Sequence edits to a three-helix minibinder against ketosteroid isomerase

The target was ketosteroid isomerase from the cyanobacterium Aliterella atlantica, an enzyme that shifts a double bond within steroid substrates. Every structure and every verdict on binding described here came from prediction, not from an experiment.

Target sequence: MSQAAQKAAISQYYASLAAMDRDGWLEVLAADAVIYDPVGKPPLRVQENSPKFFDLLSRFYKQFAIVQDYVFIVGQKAAVKWTMRVVAINERTAKAEGISVFEFDKQGKIALIESYWDEASIKGQLAG
Starting binder sequence: SDEEEEELLAYRVILEAAAKYADNPDFDAILAKELRKNGISEKRTEEAVALYHQYRPIFLMAAQ

Computed backbone of the complex, before any changes:
């Protein structure tokens, strides 16, 4: 699988999240894909948990955007540095940044995501 | 339905608790106490605490 195809899958992953498009999101994920976001928390199993995940996103967020600051691909893995901006339903805003590692299966689907970021950084914006 | 209303109430309680106490090491106990004060059943209280941890980034950002 080409790096161009891997980059396209990652871009669709983030664009689908920003559009709250569960179908487009699932299209680039393996059926048994697992997401740790952040690592150390219970995993999101994309088929089982995505109906609730997208329900919560649409209920609490008006919009959000994720910018891929850097993308590095080696073999079947990608490391992505990202910045995320959200507008909550109550009009408050937050910004976060982190690094996610994507692993691709033989069919070019994303099978694992491990995201490294500090959820506590969101609280500092409330205190500010 | 009553179940849907209880779920929506639980979400509101989660958001309010997270806004105030998300960094508190006793957060789970605080959240459980607030849920029970709002009439959420013990079973649903346990489920709501688990839901918070499953989807914590969503709740933390929404609680901003």

The starting design was a 64-residue minibinder that met the target mainly through its first and third helices. On helix 1, binder E7 formed a salt bridge with target K52, Y11 hydrogen-bonded to the same lysine and lay against target L56, R59 and F60, and L15 touched target F60. Helix 3 supplied the rest. Binder Y55 sat among target L44, K52, F53 and L56 and hydrogen-bonded to the backbone of N49. Binder R56 paired with target E119, although target K41, of like charge, was close by. Binder I58 and M61 filled greasy surface, the former against target F53, L56, L57 and Y61, the latter against Y61, M84, V86, W117 and I122. Each mutant below was compared with the best design up to that point, called the reference.

The first mutant carried I58->F on helix 3, and it scored below the starting design in predicted binding. I58 had been in contact with target F53, L56, L57 and Y61, and its backbone hydrogen-bonded to Y61. The model gave no dependable placement for the mutant, so the new contacts could not be read. Phenylalanine is also hydrophobic, so its greater bulk is the likelier problem. The starting design remained the reference.

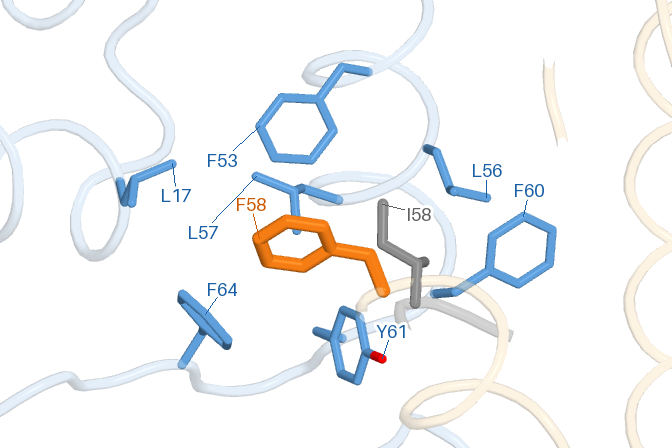
Close-up of I58->F, with the old side chain gray, the new one orange and target residues L17, F53, L56, L57, F60, Y61 and F64 blue. The close-ups each come from a single predicted structure, whose polar contacts are dashed; the description keeps to bonds found in a majority of the models.

In the next mutant the edit was P57->G, one position earlier on helix 3, and computed binding went up. P57 had rested against target W117 and E119. Glycine gave up that side-chain contact, but its backbone hydrogen-bonded to E119. Proline's ring restricts backbone hydrogen bonding and glycine has no such limit, which may account for the gain. Nearby, binder M61 lost target M84 and W117 but reached A94 and L126. This mutant became the reference.

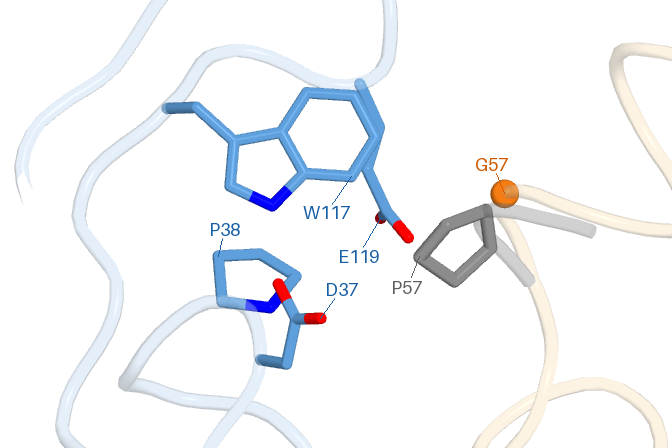
Close-up of P57->G with target residues D37, P38, W117 and E119.

Q54->L, again on helix 3, was tried alone and left predicted binding about where it was. The side chain of Q54 had hydrogen-bonded to the backbone of target P43. L54 instead lay against target P42, L44 and N49, while its own backbone hydrogen-bonded to K41. A polar contact had been exchanged for a greasy one, and the two seem to have been worth roughly the same. The reference was unchanged, with Q54 still in place.

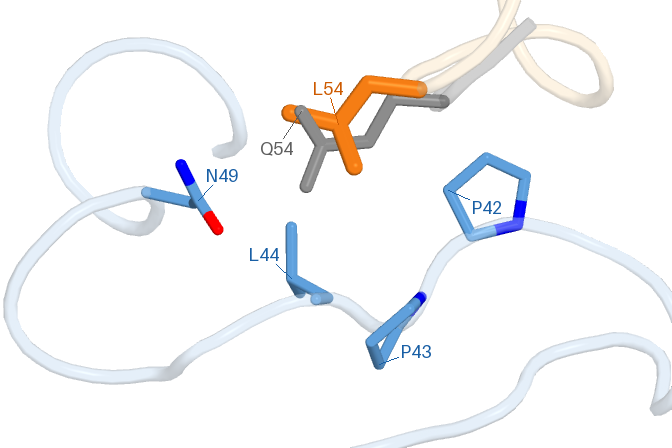
Close-up of Q54->L with target residues P42, P43, L44 and N49.

Two charged residues were replaced together in the mutant E7->F, R56->A, which was predicted to bind far more weakly. In the reference, binder E7 formed a salt bridge with target K52, and binder R56 formed one with target E119. Neither new side chain can carry a charge, so both pairings were necessarily lost, a probable reason for the fall. The prediction offered no reliable pose, and the two edits could not be separated. The reference stood.

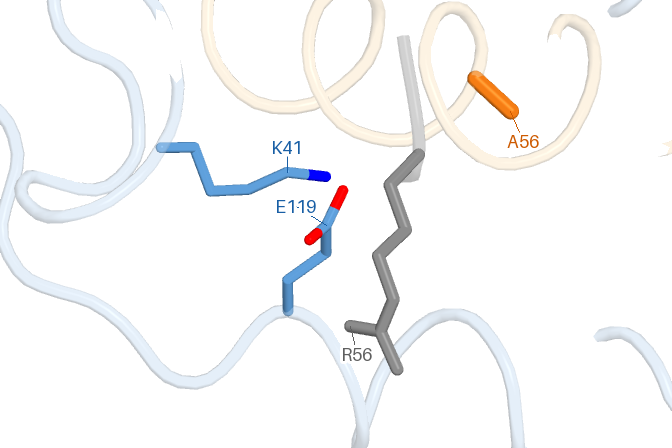
Close-up of R56->A with target residues K41 and E119.

A triple mutant, Y11->F, L51->Y, R56->Q, was likewise a much poorer predicted binder. Y11 had hydrogen-bonded to target K52 and touched L56 and R59, L51 had lain against K52, and R56 had paired with E119. Phenylalanine lacks the hydroxyl of tyrosine, and glutamine lacks the charge of arginine, so lost polar contacts may have contributed. With no trustworthy pose, the share of each edit stayed unknown, and the reference was kept.

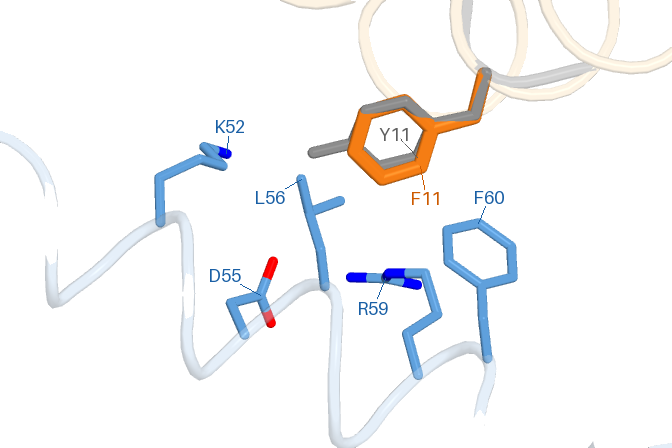
Close-up of Y11->F, laid onto the earlier design's pose, with target residues K52, D55, L56, R59 and F60.

Position 11 was edited again in Y11->D, D23->N, and this mutant scored far above the reference in predicted binding. The tyrosine's hydrogen bond to target K52 gave way to salt bridges from D11 to both K52 and R59, at the cost of a like charge near target D55. In the loop after helix 1, D23 had formed a salt bridge with target K123, and N23 kept only a hydrogen bond to that residue's backbone and some contact. An acid facing two basic residues is a plausible source of the gain, though the edits were made together. Both were carried forward in the new reference.

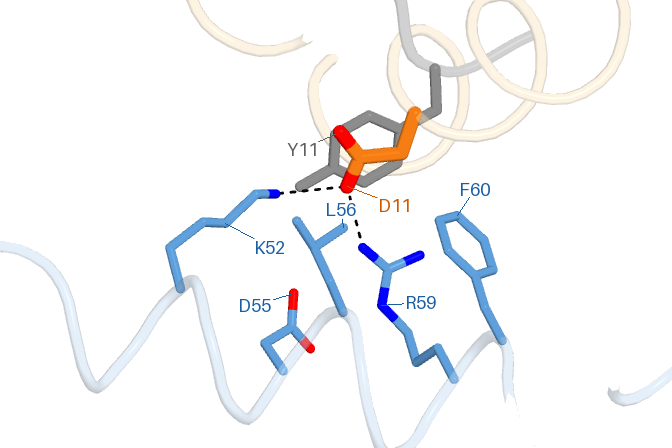
Close-up of Y11->D with target residues K52, D55, L56, R59 and F60.

The pair Y55->F, M61->Y was expected to hurt binding badly. F55 stayed against target L44, K52, F53 and L56 but lost the hydrogen bond to the backbone of N49. The binder also shifted in its predicted pose. Y61 of the binder no longer met target Y61, M84, V86, A94 and W117, and lay instead by E119, I122, K123 and L126, with hydrogen bonds to the backbones of E119 and K123. The larger, more polar tyrosine may have suited the greasy pocket less well than methionine, but the edits were not tested apart. The reference was retained.

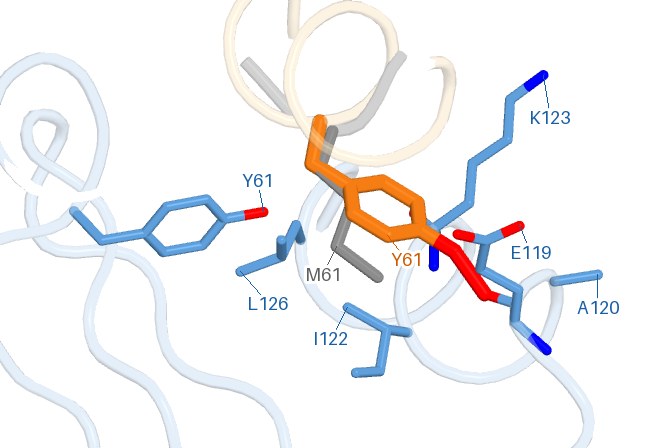
Close-up of M61->Y, with the old binder laid onto the new pose, and target residues Y61, E119, A120, I122, K123 and L126.

Near the end of helix 3, F59->K and L60->M were introduced together, and computed binding went down by a large margin. F59 had sat against target L56 and F60, and L60 against I122 and K123. Methionine is still hydrophobic, whereas lysine puts a charge where an aromatic ring had met greasy neighbors, so F59->K is the easier edit to suspect. That remains a guess, because the mutant had no confident placement. Neither edit was kept.

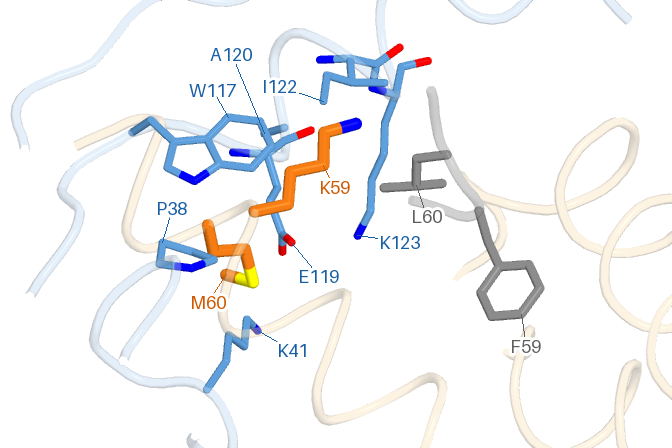
Close-up of F59->K and L60->M, laid onto the earlier design's pose, with target residues P38, K41, W117, E119, A120, I122 and K123.

Three helix 3 edits, V49->I, Q54->L and I58->V, made up the next mutant, which was a better predicted binder than the reference. Position 49 had no steady target contact before or after. L54 gave up the hydrogen bond to the P43 backbone for light contact with target P42, P43, L44 and N49. V58 kept F53, L57, Y61 and the backbone hydrogen bond to Y61, losing only L56. The slimmer valine evidently fit this site, but the gain belonged to the set and could not be assigned to one edit. All three entered the new reference.

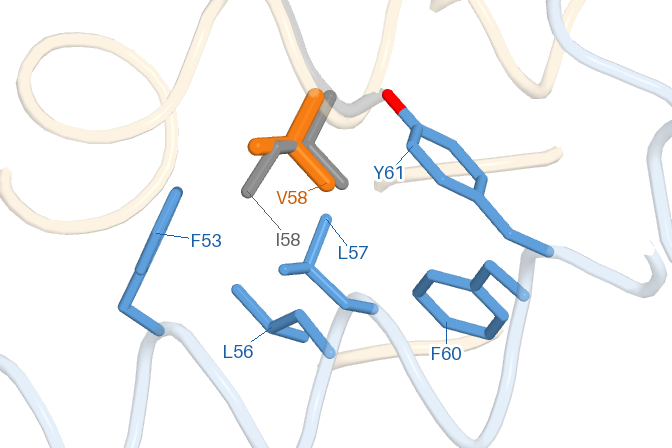
Close-up of I58->V with target residues F53, L56, L57, F60 and Y61.

On helix 1, A17->V was predicted to weaken binding. Neither alanine nor valine at this position had a steady contact with the target. The one recorded change was elsewhere, where binder Y55 lost its contact with target K52. That is too little to explain the result, and the reference kept A17.

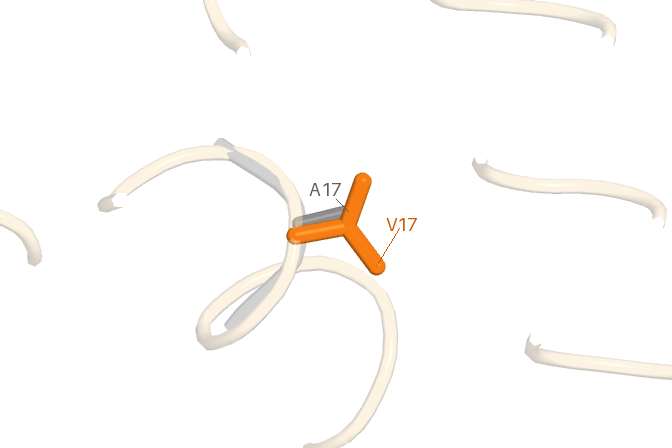
Close-up of A17->V, with no target residue close enough to be drawn.

A set of four conservative edits followed, V13->I, D26->E, I40->L and L51->V, and it was expected to help. The first three positions had no steady target contact in either form. At the fourth, L51 had lain against target K52, and the smaller V51 made only slight contact with it. Binder V58 regained target L56. These modest changes do not account for the improvement, which can be credited only to the group. The mutant became the reference.

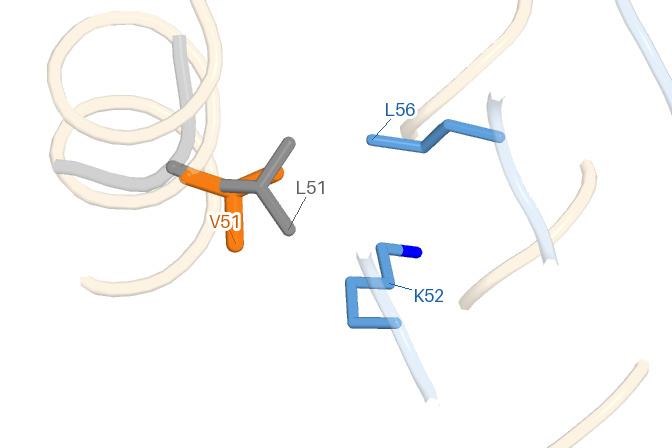
Close-up of L51->V with target residues K52 and L56.

G57->N and A63->I were then combined on helix 3, and the mutant scored far below the reference in predicted binding. N57 kept the backbone hydrogen bond to target E119 and added hydrogen bonds to D37 and K41 and contact with W117. I63, like A63, had no steady target contact. Meanwhile binder H53 lost its backbone hydrogen bond to target K41, and R56 lost its contact with the same lysine. On balance the contacts do not explain so large a drop. G57 and A63 stayed.

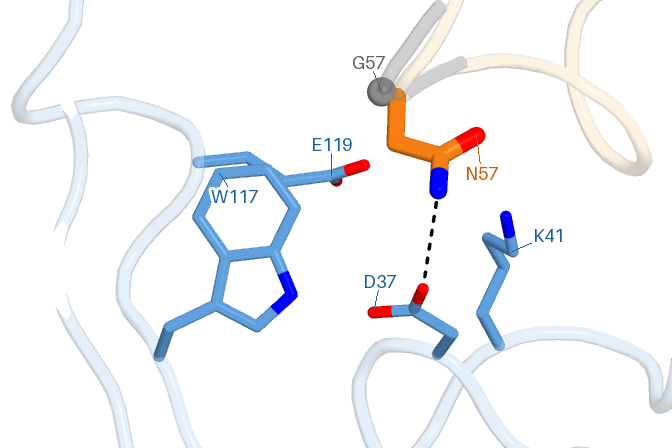
Close-up of G57->N with target residues D37, K41, W117 and E119.

The single edit Y55->D had a severe predicted cost. Y55 had been in contact with target L44, K52, F53 and L56 and had hydrogen-bonded to the backbone of N49. Aspartate is small and charged and has no aromatic ring to offer the greasy residues there, which probably explains the loss. No pose could be trusted, but with only one edit made, the outcome belonged to this position. The reference was unchanged.

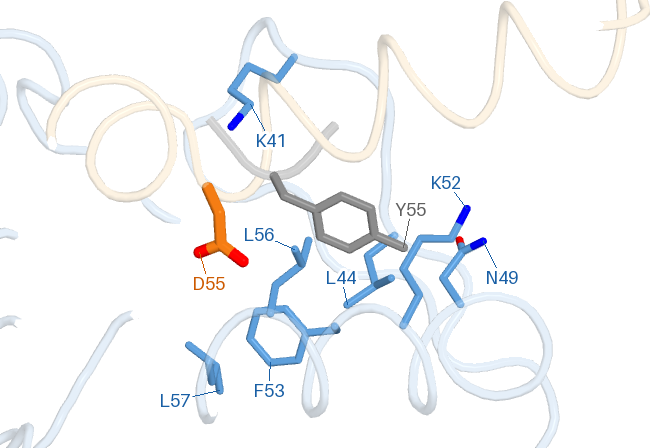
Close-up of Y55->D with target residues K41, L44, N49, K52, F53, L56 and L57.

The mutant D11->Y, V51->L, Q64->N restored two earlier side chains and altered the binder's last residue, and it was predicted to bind much more weakly. Y11 touched target L56, R59 and F60 as D11 had, but a hydrogen bond to K52 replaced the salt bridges to K52 and R59. L51 again lay against K52. N64 lost target A94, kept I122 and hydrogen-bonded to the backbone of G124. Loss of the acid's charge is a reasonable suspect, though not an isolated one. D11, V51 and Q64 were retained.

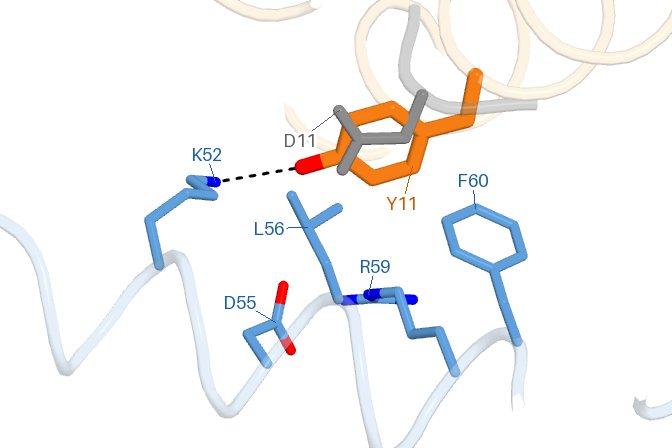
Close-up of D11->Y with target residues K52, D55, L56, R59 and F60.

D11->N, L15->G and F59->I came next as a trio, and computed binding again dropped steeply. Asparagine is close to aspartate in size but has no charge, so it could not keep the salt bridges to target K52 and R59. Glycine removed the side chain that L15 had set against target F60, and isoleucine replaced the ring that F59 had held against L56 and F60. Any of these could have contributed, and there was no reliable pose to help choose. The reference did not change.

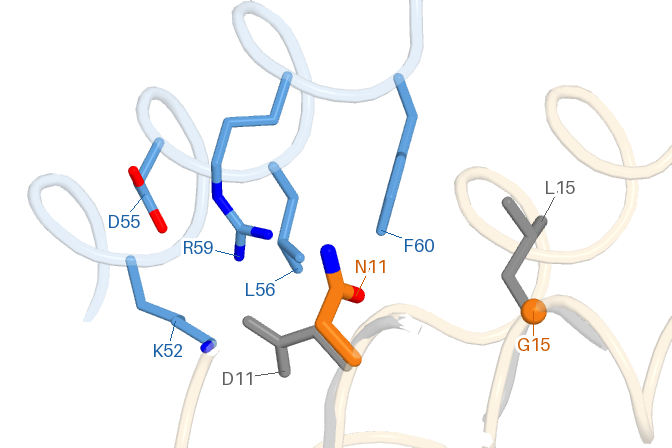
Close-up of D11->N and L15->G, laid onto the earlier design's pose, with target residues K52, D55, L56, R59 and F60.

Four contact residues were changed at once in L15->V, L54->A, L60->E, M61->Q, which was a far poorer predicted binder. M61 had lain among target Y61, M84, V86, A94, K95, A96 and I122, and L60 against E119 and I122. The edits put a polar amide in the first setting and an acid beside target E119 in the second, both likely to be unfavorable. L15 and L54 were also trimmed, and without a confident pose the blame could not be divided. The reference was kept.

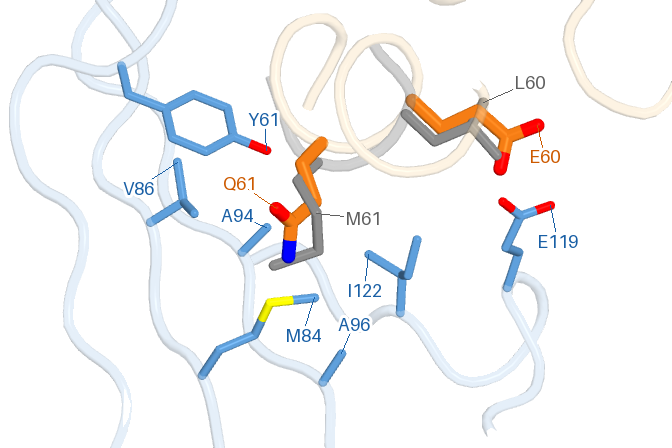
Close-up of M61->Q and L60->E, laid onto the earlier design's pose, with target residues Y61, M84, V86, A94, A96, E119 and I122.

In the mutant E7->K, A63->V, a charge was reversed on helix 1 and a small residue enlarged on helix 3, and it scored below the reference. The salt bridge between binder E7 and target K52 was gone, and K7 made only slight contact with that lysine. V63 gained light contact with target R92 and L126. Two like charges at K52 offer a simple reason for the decline, although A63->V may have played a part. Neither edit was adopted.

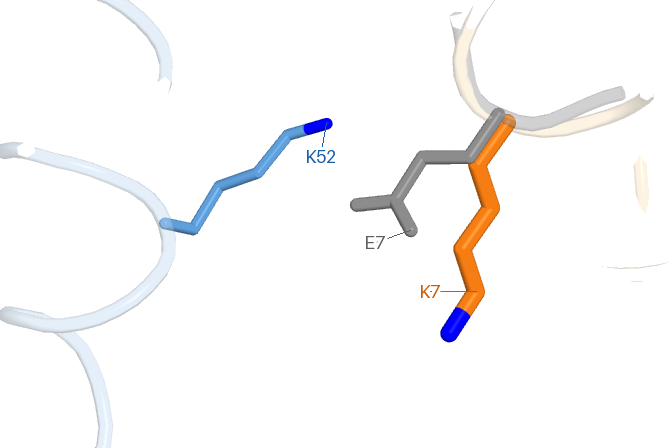
Close-up of E7->K with target residue K52.

The best design overall was therefore the mutant that had brought in V13->I, D26->E, I40->L and L51->V, on top of the edits carried before it. It was predicted to bind far more strongly than the starting design, with a confident interface.

Final binder sequence: SDEEEEELLADRIILEAAAKYANNPEFDAILAKELRKNGLSEKRTEEAIAVYHLYRGVFLMAAQ

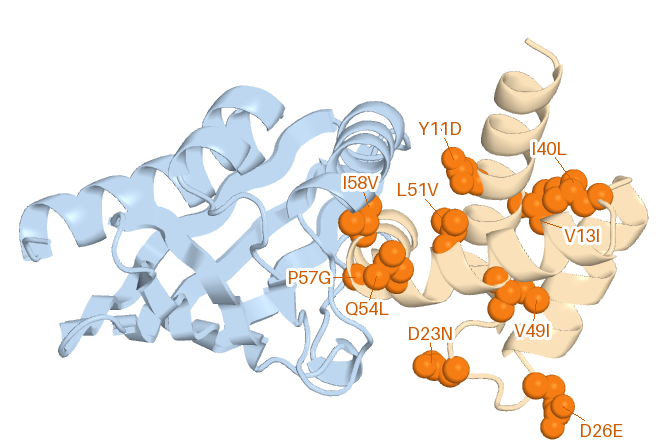
The whole final complex, with the target pale blue, the binder pale orange and the side chains that differ from the start shown as orange spheres.

Taken together, the predictions favored a binder that answers the target's basic patch with acids and its greasy surface with well-sized hydrophobic side chains. On helix 1, an acid was favored at position 7, facing target K52, and aspartate at position 11, facing K52 and R59. Every uncharged or reversed replacement tried there in the improved designs scored lower, though always alongside other edits. On helix 3, tyrosine at position 55 had the clearest support, since Y55->D failed alone and even Y55->F did badly in company. Arginine at 56 was favored as the partner of target E119, again on evidence from combined edits.

Position 57 favored glycine over proline, and asparagine did poorly there together with A63->I. Position 58 called for a compact hydrophobic residue: isoleucine and valine were tolerated, while phenylalanine scored lower on its own. The hydrophobic residues L15, F59, L60 and M61 all appeared in the best design, and mutants that replaced them fell well short, but never one at a time, so their separate worth is uncertain. Position 54 was more forgiving, with glutamine and leucine nearly equal when compared directly. What the predictions advised against was a charge or strongly polar group in the greasy contacts, a positive charge facing K52, and added bulk at 58. Changes away from the interface also mattered, as A17->V showed, and the contacts gave no warning of it.